The target was a bacterial DUF1569 domain-containing protein.

Target sequence: MKRTILNKELWYSFIAIVKYIPKAIITPQVDGMLFYTPQKQAEFRARVQSITPDSRRVWGTMSVAQMIHHLSLSLGGALGYFTLFDESYWLSRTLFKWILVDFFPEQPKGLRMPLNFIIPHDQSFDFGMEKNLLLDILEKAWATPTEDWGPHPMFGKMSSKQWGKLALIHVDYHLRQFNA

Starting binder sequence: MTEEEKKLERLAYEYKQIRQALYKAGKSTSKKAVNKELMKQFGMTDEEFKKVKKFLLKNYGFRPDE

A model of the two together, with the target as the first chain:
Amino acid sequence: MKRTILNKELWYSFIAIVKYIPKAIITPQVDGMLFYTPQKQAEFRARVQSITPDSRRVWGTMSVAQMIHHLSLSLGGALGYFTLFDESYWLSRTLFKWILVDFFPEQPKGLRMPLNFIIPHDQSFDFGMEKNLLLDILEKAWATPTEDWGPHPMFGKMSSKQWGKLALIHVDYHLRQFNA
Amino acid sequence: MTEEEKKLERLAYEYKQIRQALYKAGKSTSKKAVNKELMKQFGMTDEEFKKVKKFLLKNYGFRPDE
């Protein structure tokens, strides 16, 4: 590991990781393979279907349509719905992937967002079209063997368990953000 | 957000859009190529672009060139 030369970007990620460690130790682990079970498919399908334009935001600053688009970006690149450019580097594909995806049971706050996922705060989206797109992406994810998925723009190639864990954590987080 | 922050956020989004467009066109997506295209399309001075670079680094952990 190259700790002798750290930039500001690495320090922000490091601080976020260190702050989360105590909670990570006491939080139950997430089995990523659960994402692909019929039970989780039915659960997430129903939770996404329950979202309306009037769904109440519990935290954060995104509109409900922006949140839905954000989820679509996070999964849709690997499944061919978006052309995302590679933003990964050696540490993000190795150490940060291991810590943030394999080890942590949830995403810590304070991480910097990939460039691919920028959504301007004033950006509007058609709610109905975005909801249908996310449902299509989820169905594609469940129907497509993970060896056929493209890489994550920040973490690179990921295993079935890694993709499943990221999806479980990230989708659940944002659905709870809107009480769904 | 301040009006300047909203403008910088929109320009950061345009940076991403330009990089994606160059990538789709099979052209260079080097940081220099993307920076040059952004500055050209929006008529930016070097000083204005420095603000966009600082915003990208602060919010997205990204340094356009260097």

Nothing was measured in a lab: the structures and outcomes here are all computer predictions.

## Trial 1: Phe62Val

The binder's Phe62, in the loop after helix 3, rested against the target's Leu115. With Phe62Val in place, the target was predicted to be engaged about as well as by the starting design, which remained the baseline. Val62 found no consistent partner, and the binder's Tyr60 also lost touch with Leu115. Those contacts apparently mattered little at this stage.

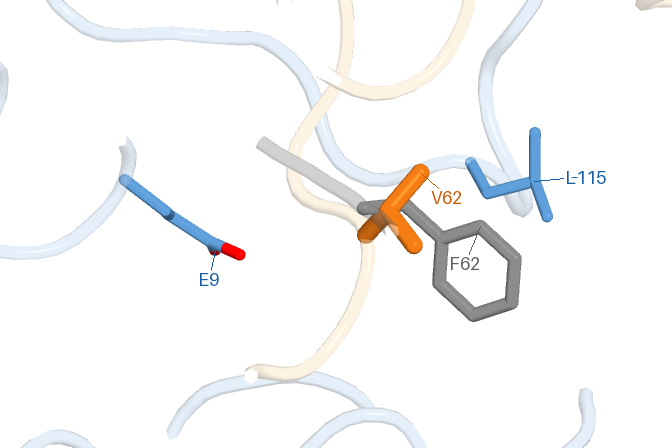
Phe62Val with the old side chain in gray, the new one in orange, and target Glu9 and Leu115 in blue. Only one of the repeated predictions is pictured each time, with dashes for its possible hydrogen bonds; a bond that most other predictions lack is treated as absent in the text.

## Trial 2: Ala12Glu, Lys16Gly, Tyr60Phe

In binder helix 1, Ala12 grazed target Ile118, and Lys16 lay against target Phe85 and Asn116. In helix 3, Tyr60 covered target Met113, Leu115 and Ile118. Introduced together, Ala12Glu, Lys16Gly and Tyr60Phe produced a large loss in predicted binding. The variant could not be placed reliably on the target. A charge beside a hydrophobic residue, a helix-loosening glycine or the missing hydroxyl could each have contributed.

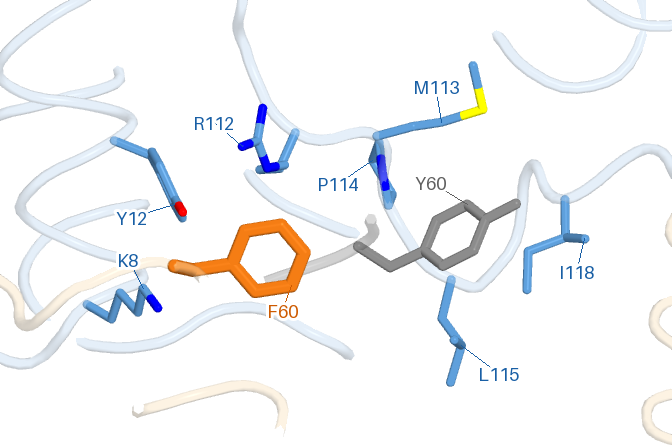
Tyr60Phe, with the variant overlaid on the baseline pose, near target residues including Met113, Leu115 and Ile118.

## Trial 3: Glu9Lys, Tyr13Gln, Tyr23His

Along binder helix 1, Glu9 touched target Pro120 and hydrogen-bonded to target His121, Tyr13 lay over target Ile118 and Pro120, and Tyr23 met target Thr83. The call for Glu9Lys, Tyr13Gln and Tyr23His: predicted binding was sharply down. No trustworthy bound arrangement emerged. Reversing a hydrogen-bonding residue's charge while shrinking aromatic surfaces probably removed useful interactions, though no substitution could be singled out.

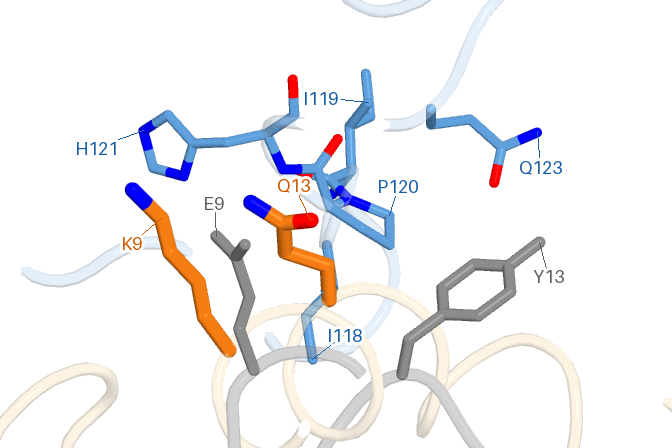
Glu9Lys and Tyr13Gln, superimposed on the baseline pose, with target residues including Ile118, Pro120 and His121.

## Trial 4: Tyr60Arg

This time the binder's Tyr60, which sat on target Met113, Leu115 and Ile118, changed alone. With Tyr60Arg in place, modelled engagement was far worse than the baseline's, and the binder's position became uncertain. Those target side chains are hydrophobic, so a flexible, charged arginine was probably a poor replacement for a broad aromatic ring.

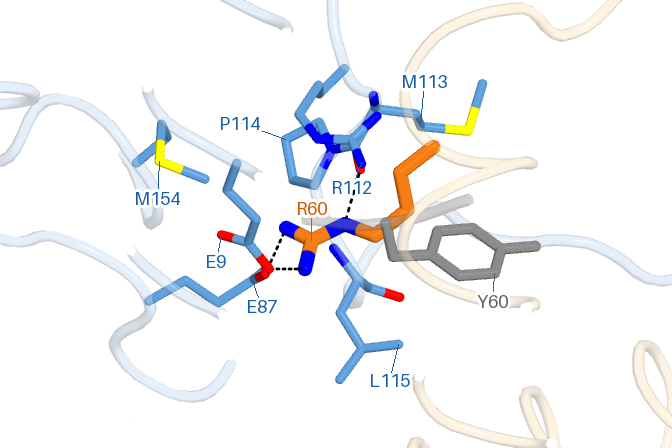
Tyr60Arg with target residues including Arg112, Met113, Pro114 and Leu115.

## Trial 5: Lys24Tyr

Lys24, in binder helix 1, leaned on target Thr83. Introduced into the baseline, Lys24Tyr produced a loss in predicted binding. Yet Tyr24 kept that contact and added a hydrogen bond to Thr83. The contacts did not explain the loss, and an extra hydrogen bond was evidently no guarantee of improvement.

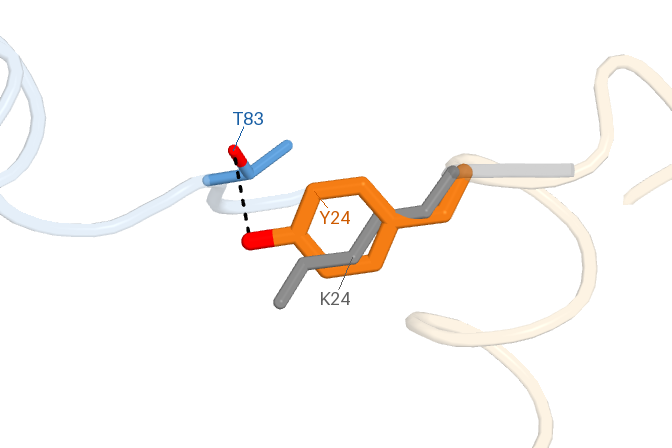
Lys24Tyr beside target Thr83.

## Trial 6: Asn59Asp

Asn59, in binder helix 3, only brushed target Arg112 and Met113. For Asn59Asp, computed binding was down. Although a negative charge near arginine might suggest a salt bridge, Asp59 made no lasting contact. The binder shifted and its Tyr60 came away from target Leu115, so the cost may have been indirect.

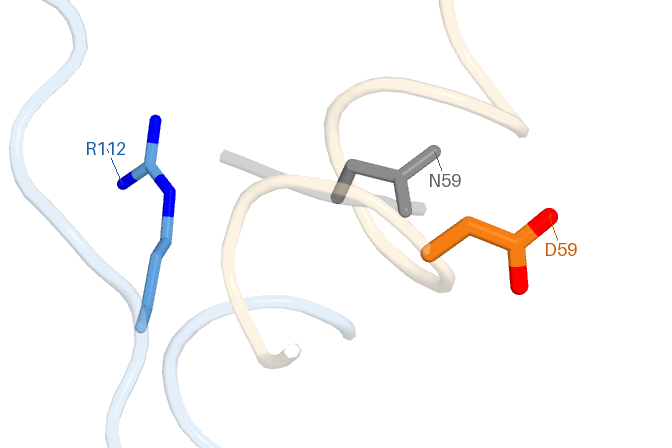
Asn59Asp with target Arg112.

## Trial 7: Lys16Val

Lys16, in binder helix 1, lay against target Phe85 and Asn116. With Lys16Val in place, the target was predicted to be engaged better, and this became the baseline.

Val16 met target Leu115 and Ile118 instead, as the binder shifted. Binder Tyr13, Leu56 and Tyr60 picked up target Gln123, Leu115 and Pro114, respectively. In exchange, binder Arg19 lost its hydrogen bond to the target's Asp86 backbone, and binder Gln20 and Lys24 left target Phe85 and Thr83. A short, uncharged side chain probably let the helix settle onto the hydrophobic patch.

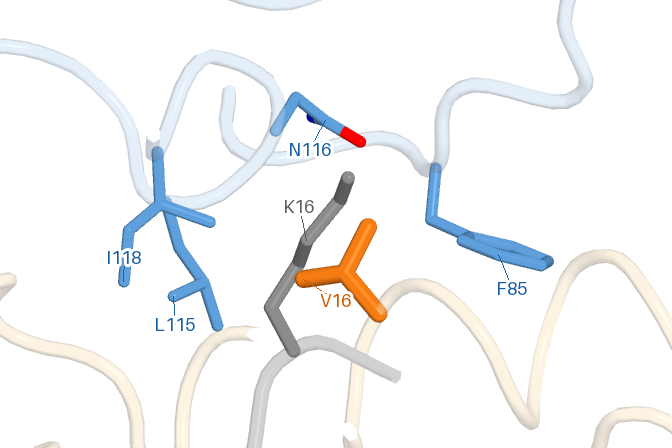
Lys16Val among target Phe85, Leu115, Asn116 and Ile118.

## Trial 8: Val16Met, Arg19Met, Tyr60Lys

Binder Val16 and Tyr60 shared target Leu115 and Ile118, with Tyr60 also reaching Pro114, while binder Arg19 touched target Phe85. Together, Val16Met, Arg19Met and Tyr60Lys produced a loss in expected binding. The binder docked differently, with Met16 on target Asn116, Met19 on Phe85 and Lys60 without a stable partner. Withdrawal of positions 16 and 60 from the hydrophobic patch was a plausible cause, but the individual effects could not be separated.

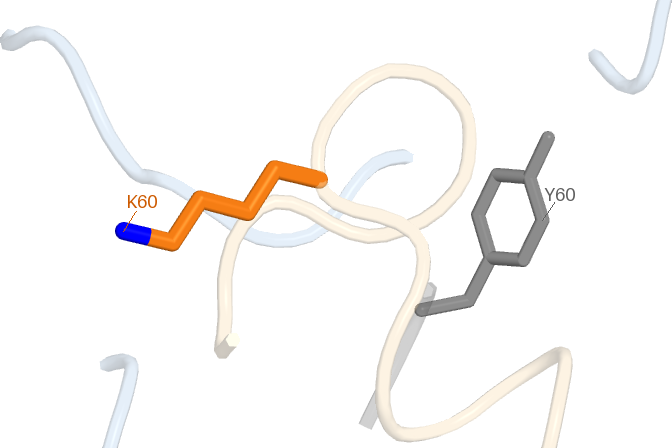
Tyr60Lys, with the old binder overlaid on the new pose and no target residue near enough to draw.

## Trial 9: Met1Leu

The binder's N-terminal Met1 touched target His121. The prediction for Met1Leu was flat, so the baseline stayed. Leu1 kept the contact, suggesting that either hydrophobic side chain could serve. Binder Tyr60 lost target Pro114, and binder Glu66 lost a salt bridge to target Lys2, at no apparent cost.

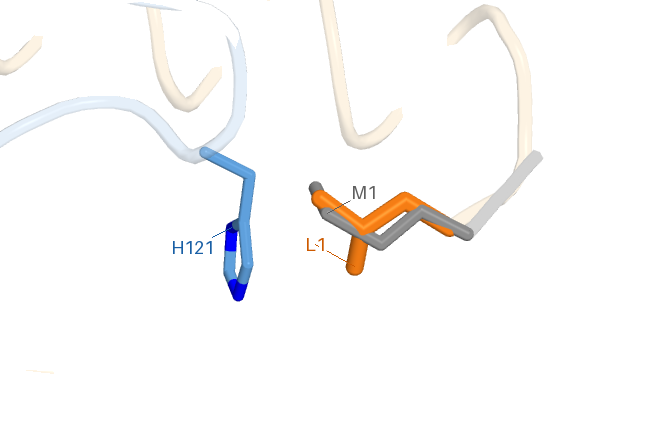
Met1Leu next to target His121.

## Trial 10: Tyr60Ile

The ring of binder Tyr60 spanned target Pro114, Leu115 and Ile118. With Tyr60Ile in place, predicted engagement was worse than the baseline's.

Ile60 merely skimmed target Glu9 and Glu87. The binder moved, bringing its Glu9 onto Ile118 and its Val16 and Val34 onto target Phe85. However, its Tyr13 and Val16 left Ile118, and its Glu66 parted from target Lys2. Hydrophobicity alone seemed insufficient at position 60, where tyrosine's reach and flat shape probably mattered too.

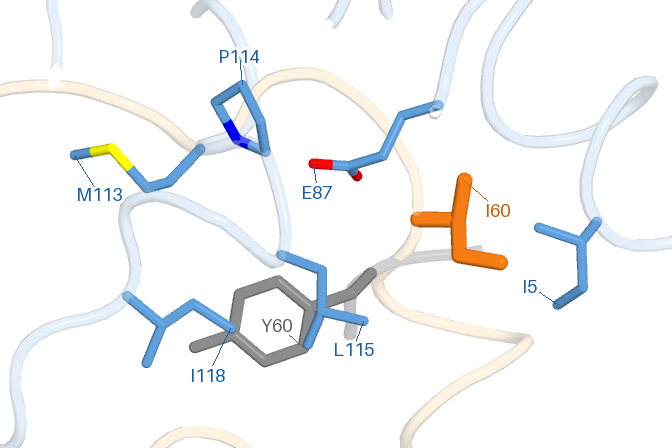
Tyr60Ile with target residues including Glu87, Pro114, Leu115 and Ile118.

## Trial 11: Leu57Tyr

Leu57, in binder helix 3, rested on target Ile5. Introduced into the baseline, Leu57Tyr produced essentially no net change in predicted binding and was not kept. Tyr57 made only glancing contact with target Asn7, which suggested that the leucine's contact with Ile5 was dispensable.

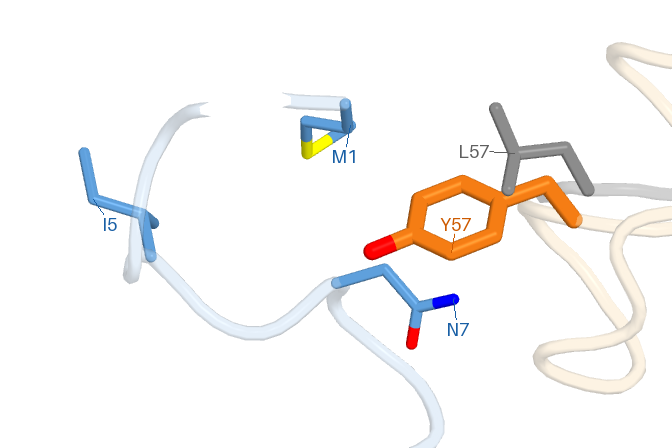
Leu57Tyr near target Met1, Ile5 and Asn7.

## Trial 12: Gln20Leu, Thr29Tyr, Lys58Gln

Gln20, in binder helix 1, sat against target Phe82 and Thr83. The binder's loop residue Thr29 and helix 3 residue Lys58 lightly touched target Phe85 and Lys8, respectively. The call for Gln20Leu, Thr29Tyr and Lys58Gln: modelled binding was far down. With no dependable placement of the binder, the cause stayed open. Lost polarity at 20, added bulk at 29 and lost charge at 58 were all candidates.

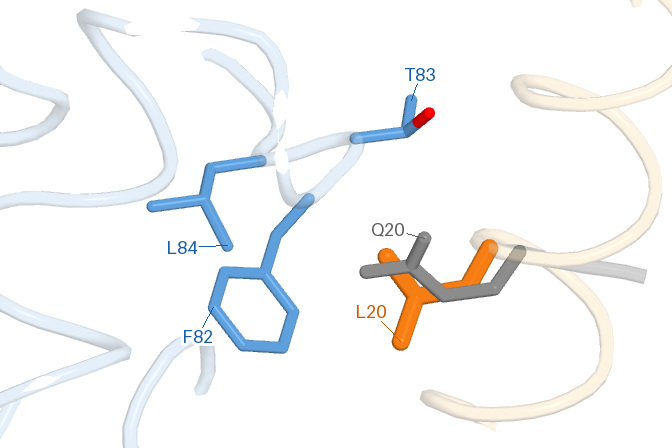
Gln20Leu, overlaid on the baseline pose, with target Phe82, Thr83 and Leu84.

## Trial 13: Glu9Trp

Binder Glu9 lay against target Pro120 and hydrogen-bonded to both the backbone and side chain of target His121. With Glu9Trp in place, the target was predicted to be engaged far worse. No convincing complex was found. Tryptophan is bulky and cannot accept hydrogen bonds as a carboxylate does, so it probably removed a polar anchor. That reading also fitted the earlier variant containing Glu9Lys.

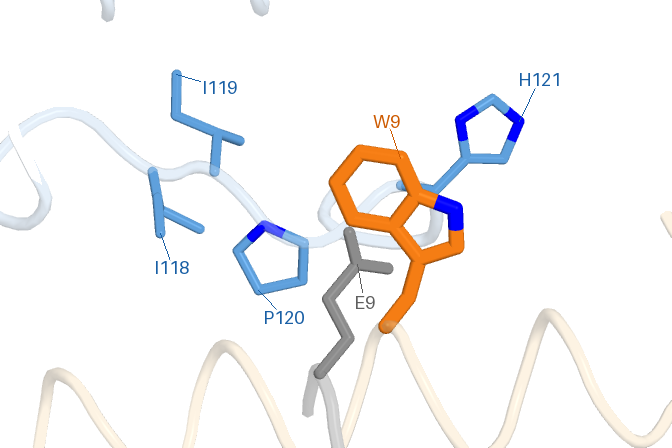
Glu9Trp with target Ile118, Ile119, Pro120 and His121.

## Trial 14: Arg19Tyr

Arg19, in binder helix 1, leaned on target Phe85. Introduced into the baseline, Arg19Tyr produced a gain in predicted binding and was carried forward alongside Val16. Tyr19 covered both target Thr83 and Phe85, and binder Val16 now reached Phe85 too, although binder Tyr13 and Tyr60 let go of target Gln123 and Pro114. The arginine had already lost its hydrogen bond in trial 7, and an aromatic ring probably suited the remaining packing role better.

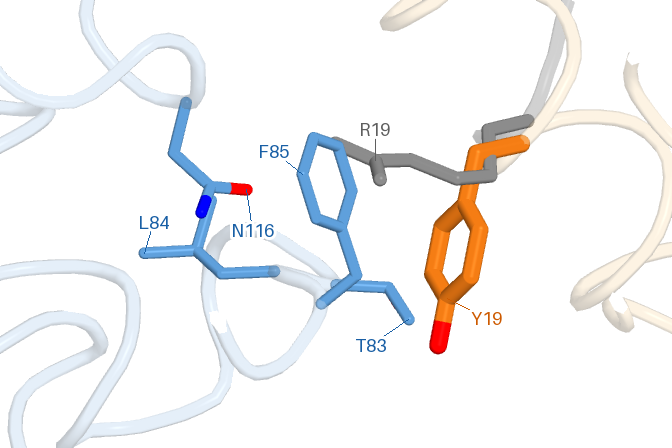
Arg19Tyr beside target Thr83, Leu84, Phe85 and Asn116.

## Trial 15: Tyr60His

Binder Tyr60 now rested on target Leu115 and Ile118. For Tyr60His, predicted binding was down. His60 kept both contacts and added a hydrogen bond to the target's Met113 backbone. Binder Tyr13 regained target Gln123, while binder Val16 traded target Ile118 for Asn116. The smaller, more polar ring may have covered the patch less well, consistent with arginine and isoleucine also falling short of tyrosine.

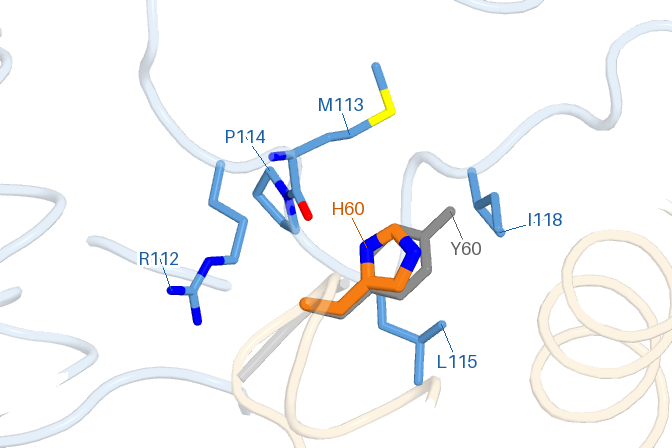
Tyr60His with target residues including Met113, Leu115 and Ile118.

## Trial 16: Arg10Asp, Tyr13Asn, Lys58Arg

In binder helix 1, Arg10 touched target Pro120, formed a salt bridge with target Asp122 and hydrogen-bonded to target Gln123, while Tyr13 covered target Ile118 and Pro120. The backbone of binder Lys58 hydrogen-bonded to target Arg112. With Arg10Asp, Tyr13Asn and Lys58Arg in place, computed engagement was far worse, leaving no reliable contacts to inspect. Repulsion from Asp122 and loss of the tyrosine ring were plausible causes, but neither was tested alone.

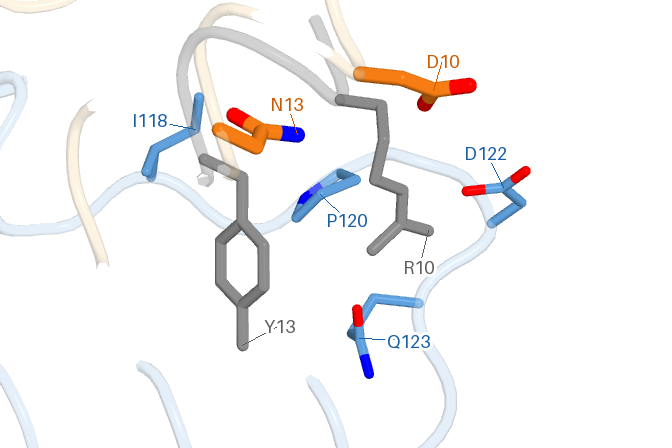
Tyr13Asn and Arg10Asp, superimposed on the baseline pose, with target Ile118, Pro120, Asp122 and Gln123.

## Trial 17: Val16Thr, Leu57Phe, Phe62Tyr

Binder Val16 touched target Phe85, Leu115 and Ile118, binder Leu57 met target Ile5, and binder Phe62 lay on Phe85 and Leu115. Together, Val16Thr, Leu57Phe and Phe62Tyr produced a gain in predicted binding, and all three entered the baseline.

Thr16, similar to valine in shape, kept Phe85 and Leu115, Phe57 stayed on Ile5, and Tyr62 added target Glu87. Binder Tyr15 also gained Leu115, and binder Gln20 hydrogen-bonded to the target's Thr83 backbone. A closer fit around Phe85 and Leu115 may have helped, but the credit belonged to the combination.

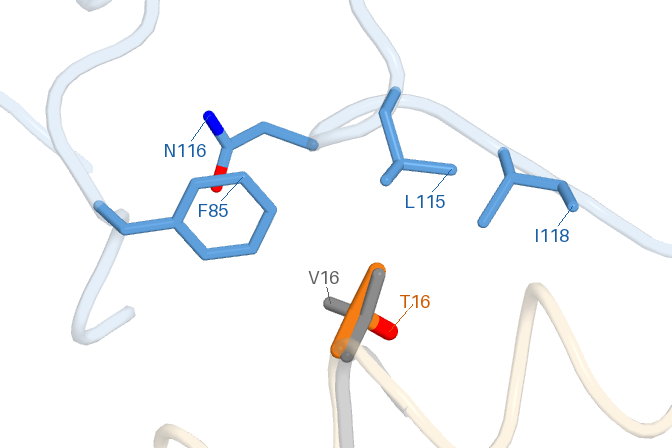
Val16Thr among target Phe85, Leu115, Asn116 and Ile118.

## Trial 18: Gln41Thr

Gln41, in binder helix 2, had no persistent contact with the target. The call for Gln41Thr: predicted binding was flat, and the baseline was retained. Thr41 had no partner either, so the position probably contributed little to the interface.

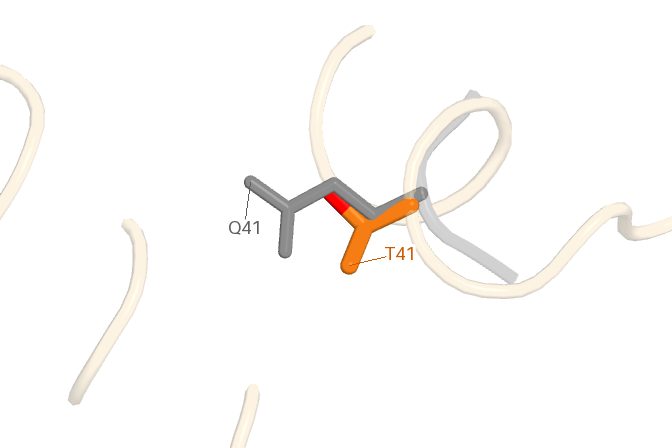
Gln41Thr, with no target residue close enough to show.

## The final design and what the predictions favored

The best design came from trial 17. It carried Lys16Thr, Arg19Tyr, Leu57Phe and Phe62Tyr relative to the start, and was predicted to bind far better, with a confidently modelled interface.

Final binder sequence: MTEEEKKLERLAYEYTQIYQALYKAGKSTSKKAVNKELMKQFGMTDEEFKKVKKFLFKNYGYRPDE

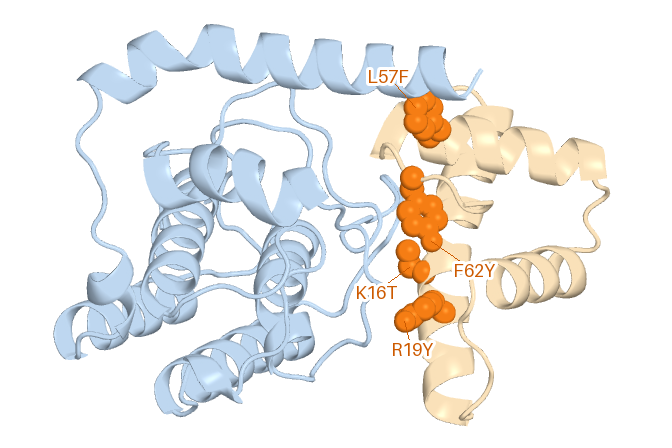
The final complex, with the target in pale blue, the binder in pale orange and side chains that differ from the start as orange spheres.

The predictions favored a binder whose helix 1 combined polar anchoring with aromatic packing. At one end, Glu9 hydrogen-bonded to target His121, Arg10 paired with target Asp122, and Tyr13 covered target Ile118 and Pro120. Of those binder positions, only 9 was tested alone. Further along, the preference was for a compact, branched valine or threonine at 16, against target Leu115, and tyrosine at 19, over target Thr83 and Phe85. Binder Tyr15, Gln20 and Tyr23 completed that face.

On helix 3, tyrosine at 60, against target Leu115 and Ile118, beat every single replacement tried. Binder Phe57 and Tyr62 belonged to the best combination, though both positions had tolerated other changes, as had 1 and 41.

The predictions argued against replacing the binder's Glu9 carboxylate, putting a charged or smaller side chain at 60, or introducing tyrosine at 24 or aspartate at 59. Less directly, they warned against reversing the charge at 10 or removing the ring at 13. Overall, they favored keeping the polar anchors while fitting uncharged side chains closely around the target's Phe85, Leu115 and Ile118.